Interviewer: The target is a YlxR domain-containing protein from Cyanobacteriota: MKNQRRCVACRQLAGKETFWRFVRLYPSHQVQLDQGMGRSAYLCPNPDCLRVAQKKNRLGHALRTSVPEELYQSLWQRLANPSEMTSPCGDVSESTTCSRSQPL

The starting binder is a nanobody: EVQLLESGGGEVQPGGSLRLSCAASGFTFPSYWMSWYRQAPGKQREWVSVIWRDGDAEYAESVKGRFTISRDNAKNTLYLQMSSLRAEDTAVYYCVRVSSAYTGHRWKIFLYWGQGTLVTVKP

In silico complex, binder last:
């Protein structure tokens, strides 16, 4: 149970390192990714959870502040710029694990 | 084996339109997120659009309102309708299958890439 957090979209409970972390900074209430001190929220880094979080304002509710549209655009670009997210089966990408796992 | 075969690229004048197609085989196409990426000469690959299994879509800001992603799950085909094309849209466009998995340490996104199709917008 220590260091476990829950995705604001799918509600999965896991170690906090499995998620993207969002921080509402004190005192500005500016929201930023990964770093900072303040109220935090967590999201699985995948398209389904990002869609739900964006459409249902799950980050805004969890952080009790507005989340700028520019943040969501940057998250979509982060999924696309995959120092950690690439398929070896598709070639030309950085090395990665080719997996047949599929969410329902 | 998984295959993604893009077609429909070519030369077009500014303000013109093209429709890209991606024929998919070797996997259960309706079960995956699908995406378009592009790479301009000398630049990094850039996400263009993603489409969910149910047909909902999201777009990069640079193409919103000009490009429309769609899919035909019965034909295992992904499309990108491009309109109001600009010189900066010149790139190789890639059809991409998207999935994710938990690897025991973190979630990973897996991208399976097609071979690409060249779109050239002549200035």

Where do they meet?

Designer: The binder's CDR1 and CDR2 loops face target Pro47, Asp48, Arg51, Lys55 and Trp76. Its framework reaches target Ala80, while CDR3 covers target Thr18, Pro45, Leu79 and nearby loops. Numbering runs sequentially along each chain, without an antibody scheme. All structures and binding effects here are computed predictions, not measurements.

Interviewer: With that design as the baseline, what does the swap F110L do?

Designer: Binder Phe110, in CDR3, only grazes target Ser87 and Cys98. The modelled interaction stays about the same. Leucine finds no steady partner and the pose shifts: binder Trp47 gains target Gln77, while binder Arg106 and Trp107 lose target Glu84 and Thr18, respectively. The ring seems to contribute little here, and the baseline stands.

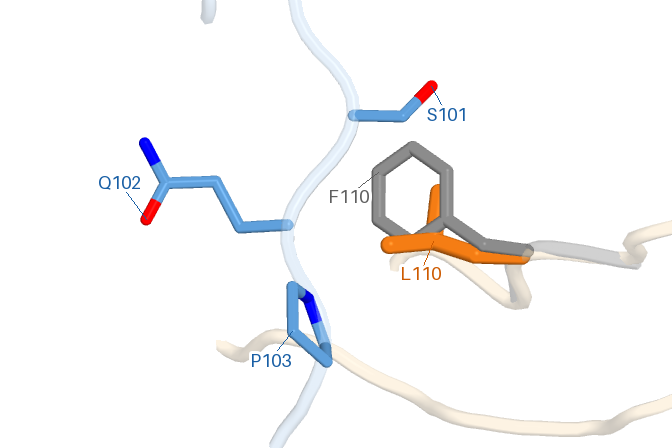
F110L beside target Ser101, Gln102 and Pro103, with the old side chain gray, the new one orange and target residues blue. The close-ups each come from a single predicted structure, whose polar contacts are dashed; a bond that most other predictions lack is treated as absent in the text.

Interviewer: What about S100R, in the same loop?

Designer: Binder Ser100 lightly brushes target Asn46 and Ser101. Arginine makes the modelled interaction weaker. No reliable pose emerges, so it is only a guess that a long, charged side chain lacks room there.

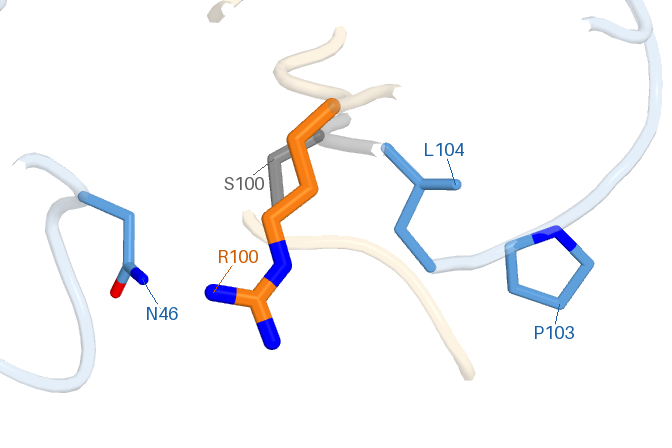
S100R with target Asn46, Pro103 and Leu104.

Interviewer: And W52V, in CDR2?

Designer: Binder Trp52 lies against target Pro47, Arg51 and Trp76 and hydrogen-bonds to Asp48. The modelled interaction gets weaker, and the binder cannot be placed with confidence. Valine is probably too small to span that surface, and its side chain cannot donate a hydrogen bond.

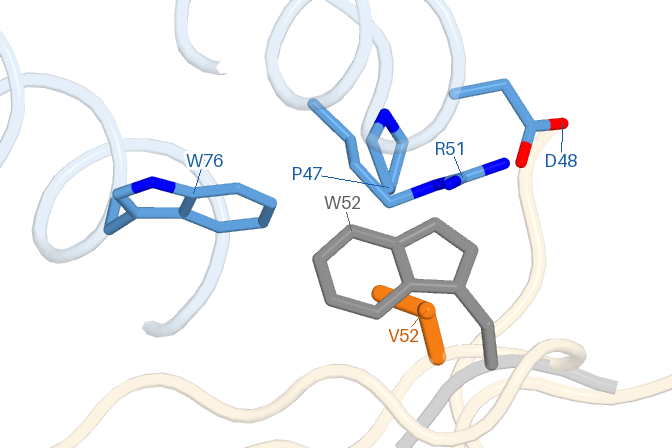
W52V with target Pro47, Asp48, Arg51 and Trp76.

Interviewer: How does W52E fare?

Designer: This replaces the same ring, between target Asp48 and Arg51, with an acid. Again the modelled interaction is weaker, with no dependable pose. Glutamate could in principle pair with the arginine, but it likely sacrifices broad packing and may repel the aspartate.

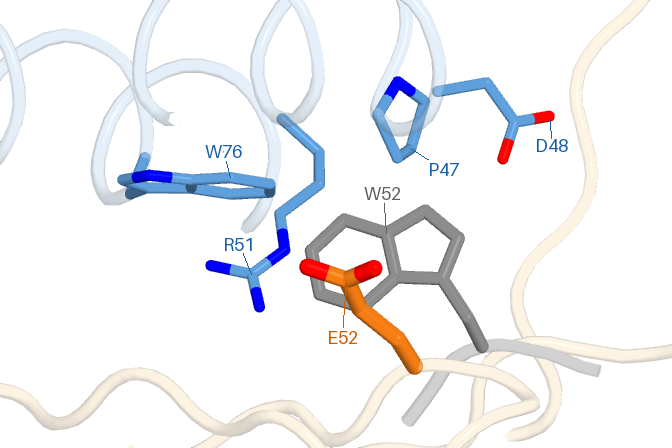
W52E among target Pro47, Asp48, Arg51 and Trp76.

Interviewer: What happens with E58Q?

Designer: Binder Glu58, in CDR2, rests against target Trp76. The modelled interaction gets stronger, and this design becomes the baseline. Gln58 keeps that contact and adds a hydrogen bond to target Gln54, while a shift in pose takes binder Ile109 off target Asn46. A neutral amide can donate as well as accept hydrogen bonds, and may be easier to bury beside an aromatic ring.

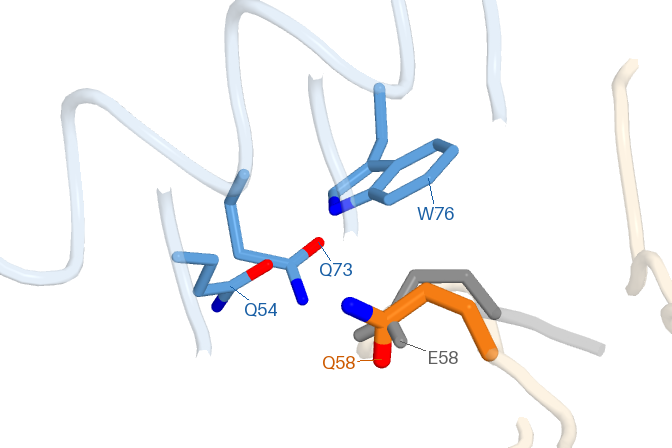
E58Q with target Gln54, Gln73 and Trp76.

Interviewer: With Gln58 in place, what does D54E do?

Designer: Binder Asp54, in CDR2, forms a salt bridge with target Arg51. Lengthening it leaves the modelled interaction weaker. Glutamate keeps the bridge in a shifted pose, so the contacts don't explain the loss.

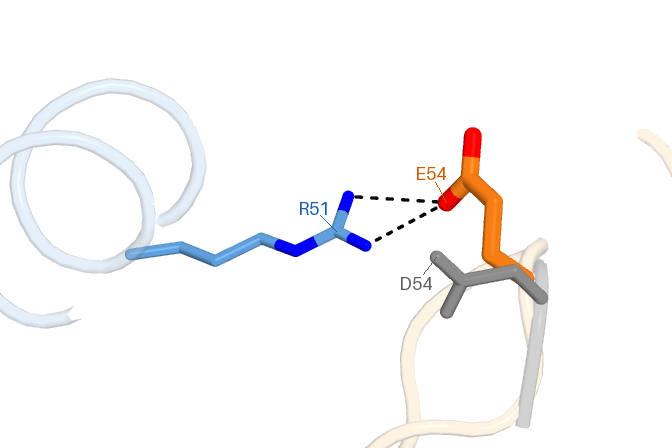
D54E beside target Arg51.

Interviewer: And I109T, in CDR3?

Designer: In this baseline, binder Ile109 nestles against target Leu79 and Pro82. The modelled interaction weakens. There is no trustworthy pose, but smaller, polar threonine is plausibly a poor match for that hydrophobic patch.

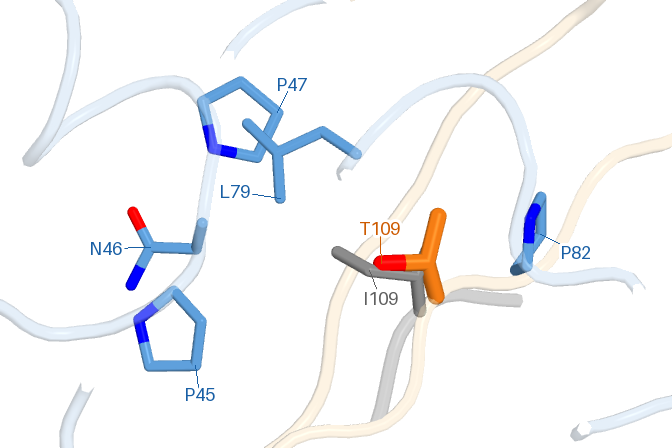
I109T with target Pro45, Asn46, Pro47, Leu79 and Pro82.

Interviewer: What comes of D56L?

Designer: Binder Asp56, in CDR2, sits against target Arg51 and forms salt bridges with it and Lys55. The modelled interaction becomes far weaker, and the pose is uncertain. Leucine presumably leaves those positive charges without an important partner.

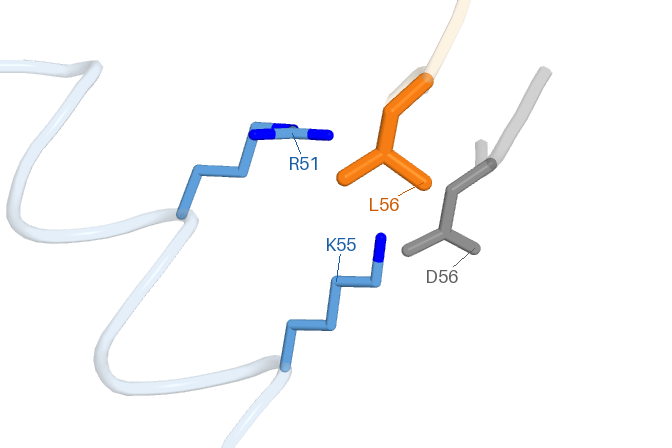
D56L beside target Arg51 and Lys55.

Interviewer: How about W52Y?

Designer: Tyrosine replaces the binder tryptophan that touches target Pro47, Asp48, Arg51 and Trp76. The result is a far weaker modelled interaction, without a convincing pose. Taken with valine and glutamate, this suggests that the indole's particular shape and hydrogen-bonding nitrogen matter, beyond simply being aromatic.

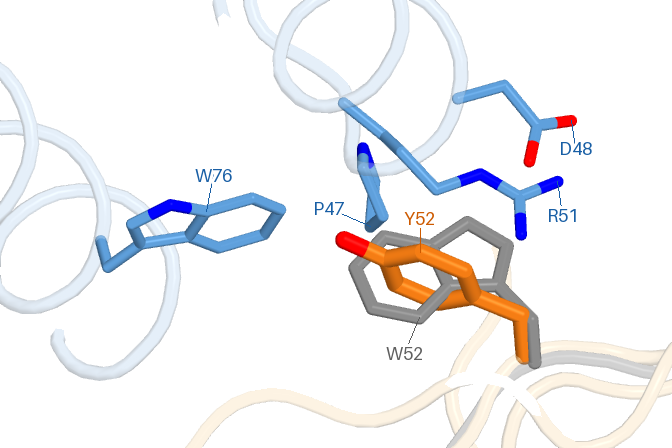
W52Y near target Pro47, Asp48, Arg51 and Trp76.

Interviewer: What does D54N do?

Designer: It turns the binder acid paired with target Arg51 into an amide. The modelled interaction gets much weaker. No pose is reliable, but asparagine is nearly the same size as aspartate, which points to the lost charge.

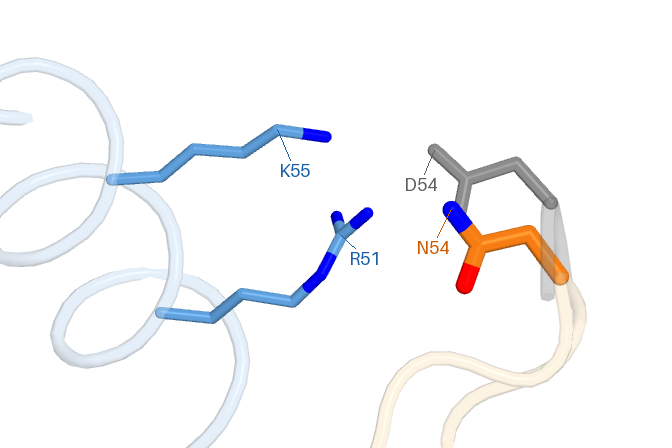
D54N with target Arg51 and Lys55.

Interviewer: And D54R?

Designer: Here the same partner of target Arg51 becomes positive. This design's modelled interaction is also far weaker than the baseline's, and its placement is unresolved. Losing the salt bridge is a likely cause, perhaps compounded by repulsion between the arginines.

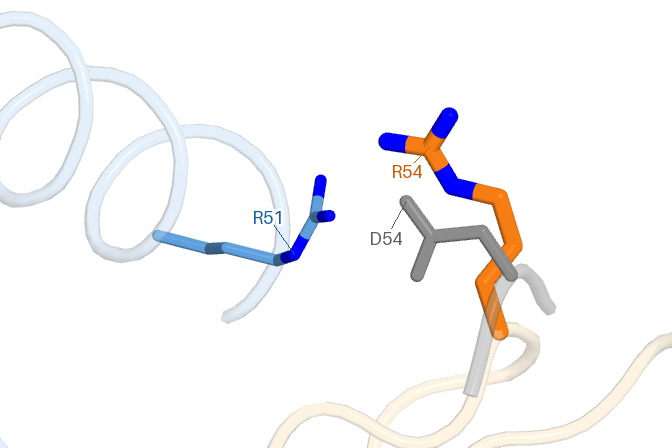
D54R beside target Arg51.

Interviewer: Back in CDR3, what about W107S?

Designer: Binder Trp107 leans on target Cys44 and Pro45. With serine, the modelled interaction gets weaker. Ser107 hydrogen-bonds to the backbone of target Pro45, and the pose moves. Binder His105 gains target Gln12, and binder Tyr102 trades target Thr18 for Asn46. However, binder Trp33 loses its hydrogen bond to target Asp48, and binder Ile109 leaves target Leu79. The new contacts apparently cannot make up for the large ring.

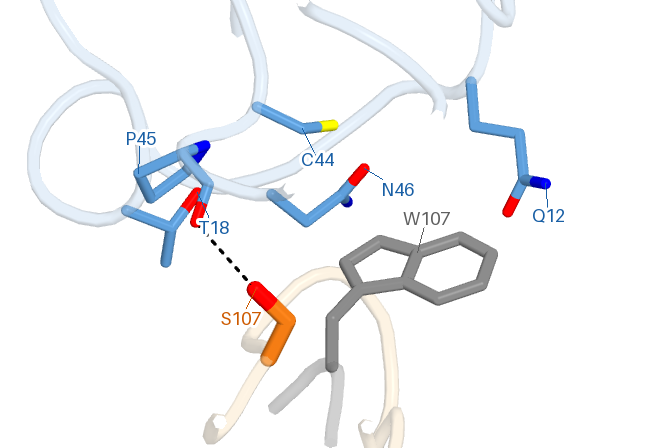
W107S with target Gln12, Thr18, Cys44, Pro45 and Asn46.

Interviewer: What follows from R106K, next door?

Designer: Binder Arg106 only skims target Thr18 in this baseline. The modelled interaction is essentially unchanged, so arginine stays. Lysine makes no lasting contact, although the pose adjusts and binder Tyr102 hydrogen-bonds to target Thr18. Either positive side chain seems acceptable at this edge.

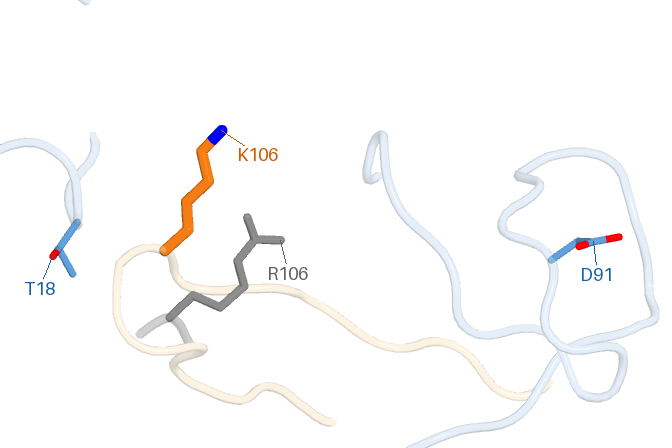
R106K near target Thr18 and Asp91.

Interviewer: And T103I?

Designer: Binder Thr103, also in CDR3, has no steady contact with the target. The modelled interaction gets stronger, so the swap joins Gln58 in the baseline. Isoleucine has no steady contact either. As the pose shifts, binder Tyr102 gains a hydrogen bond to target Thr18 and binder Ile109 loses target Leu79. That bond also appears with R106K, without benefit, so the contacts don't explain the gain. An effect on loop shape is possible.

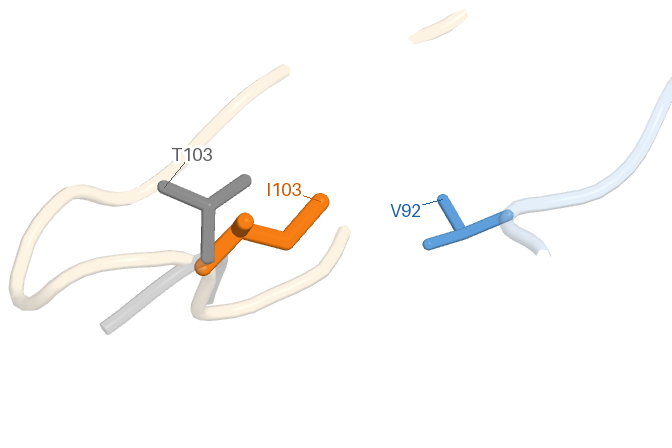
T103I with target Val92.

Interviewer: What does D54E do on this baseline?

Designer: Binder Asp54 still pairs with target Arg51. This time the modelled interaction comes out stronger, and Glu54 is carried forward. The salt bridge persists in a shifted pose. Binder Trp33 gains packing against target Arg51 and Trp76 while losing it against Asp48, and binder Trp47 reaches target Gln77. Binder Trp52 gives up target Pro47 and its hydrogen bond to Asp48. Since the same swap loses ground without Ile103, the best acid length appears to depend on the rest of the binder.

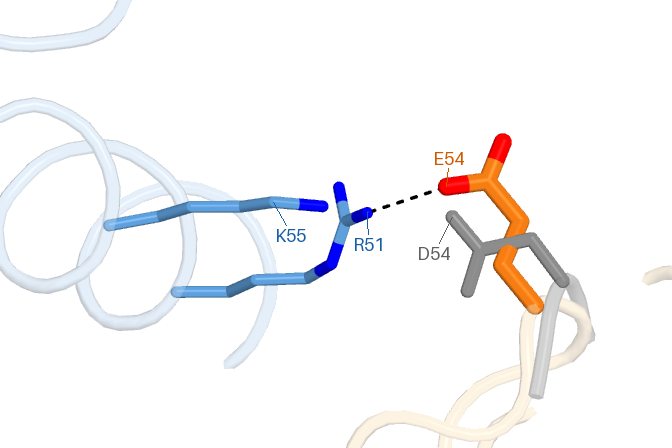
D54E with target Arg51 and Lys55.

Interviewer: What about V98P?

Designer: Binder Val98, near the start of CDR3, makes glancing contact with target Pro47. Proline makes the modelled interaction far weaker, with no credible pose. It restricts the backbone and removes an amide hydrogen, so it may distort the base of the loop.

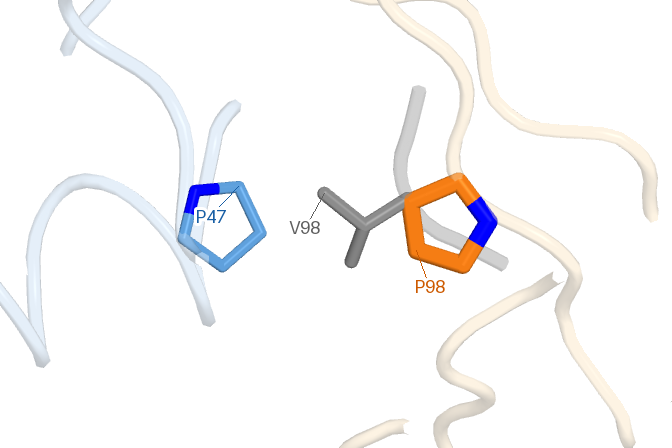
V98P beside target Pro47.

Interviewer: Which design is best overall?

Designer: The one carrying D54E, E58Q and T103I: EVQLLESGGGEVQPGGSLRLSCAASGFTFPSYWMSWYRQAPGKQREWVSVIWREGDAQYAESVKGRFTISRDNAKNTLYLQMSSLRAEDTAVYYCVRVSSAYIGHRWKIFLYWGQGTLVTVKP

Its modelled interaction is far stronger than the starting design's, and its interface is predicted with confidence.

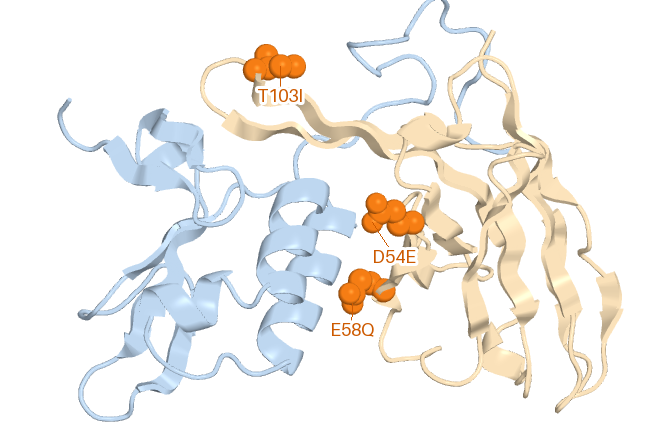
The whole final complex, with the target pale blue, the binder pale orange and side chains that differ from the start as orange spheres.

Interviewer: So what does this target want from a binder?

Designer: The predictions favor acids at binder positions 54 and 56, facing target Arg51, with glutamate preferred at 54 only once Ile103 is present. They favor tryptophan at 52 and neutral glutamine at 58, which joins binder Trp33, Trp47 and Val50 around target Trp76. In CDR3, they favor bulky Trp107 against target Cys44 and Pro45, and hydrophobic Ile109 against target Leu79 and Pro82.

Binder positions 106 and 110 tolerate conservative swaps, but light contact does not guarantee freedom: proline at 98 and arginine at 100 both weaken predicted binding. The predictions also argue against removing either CDR2 acid's charge, or shrinking the side chains at 52, 107 and 109.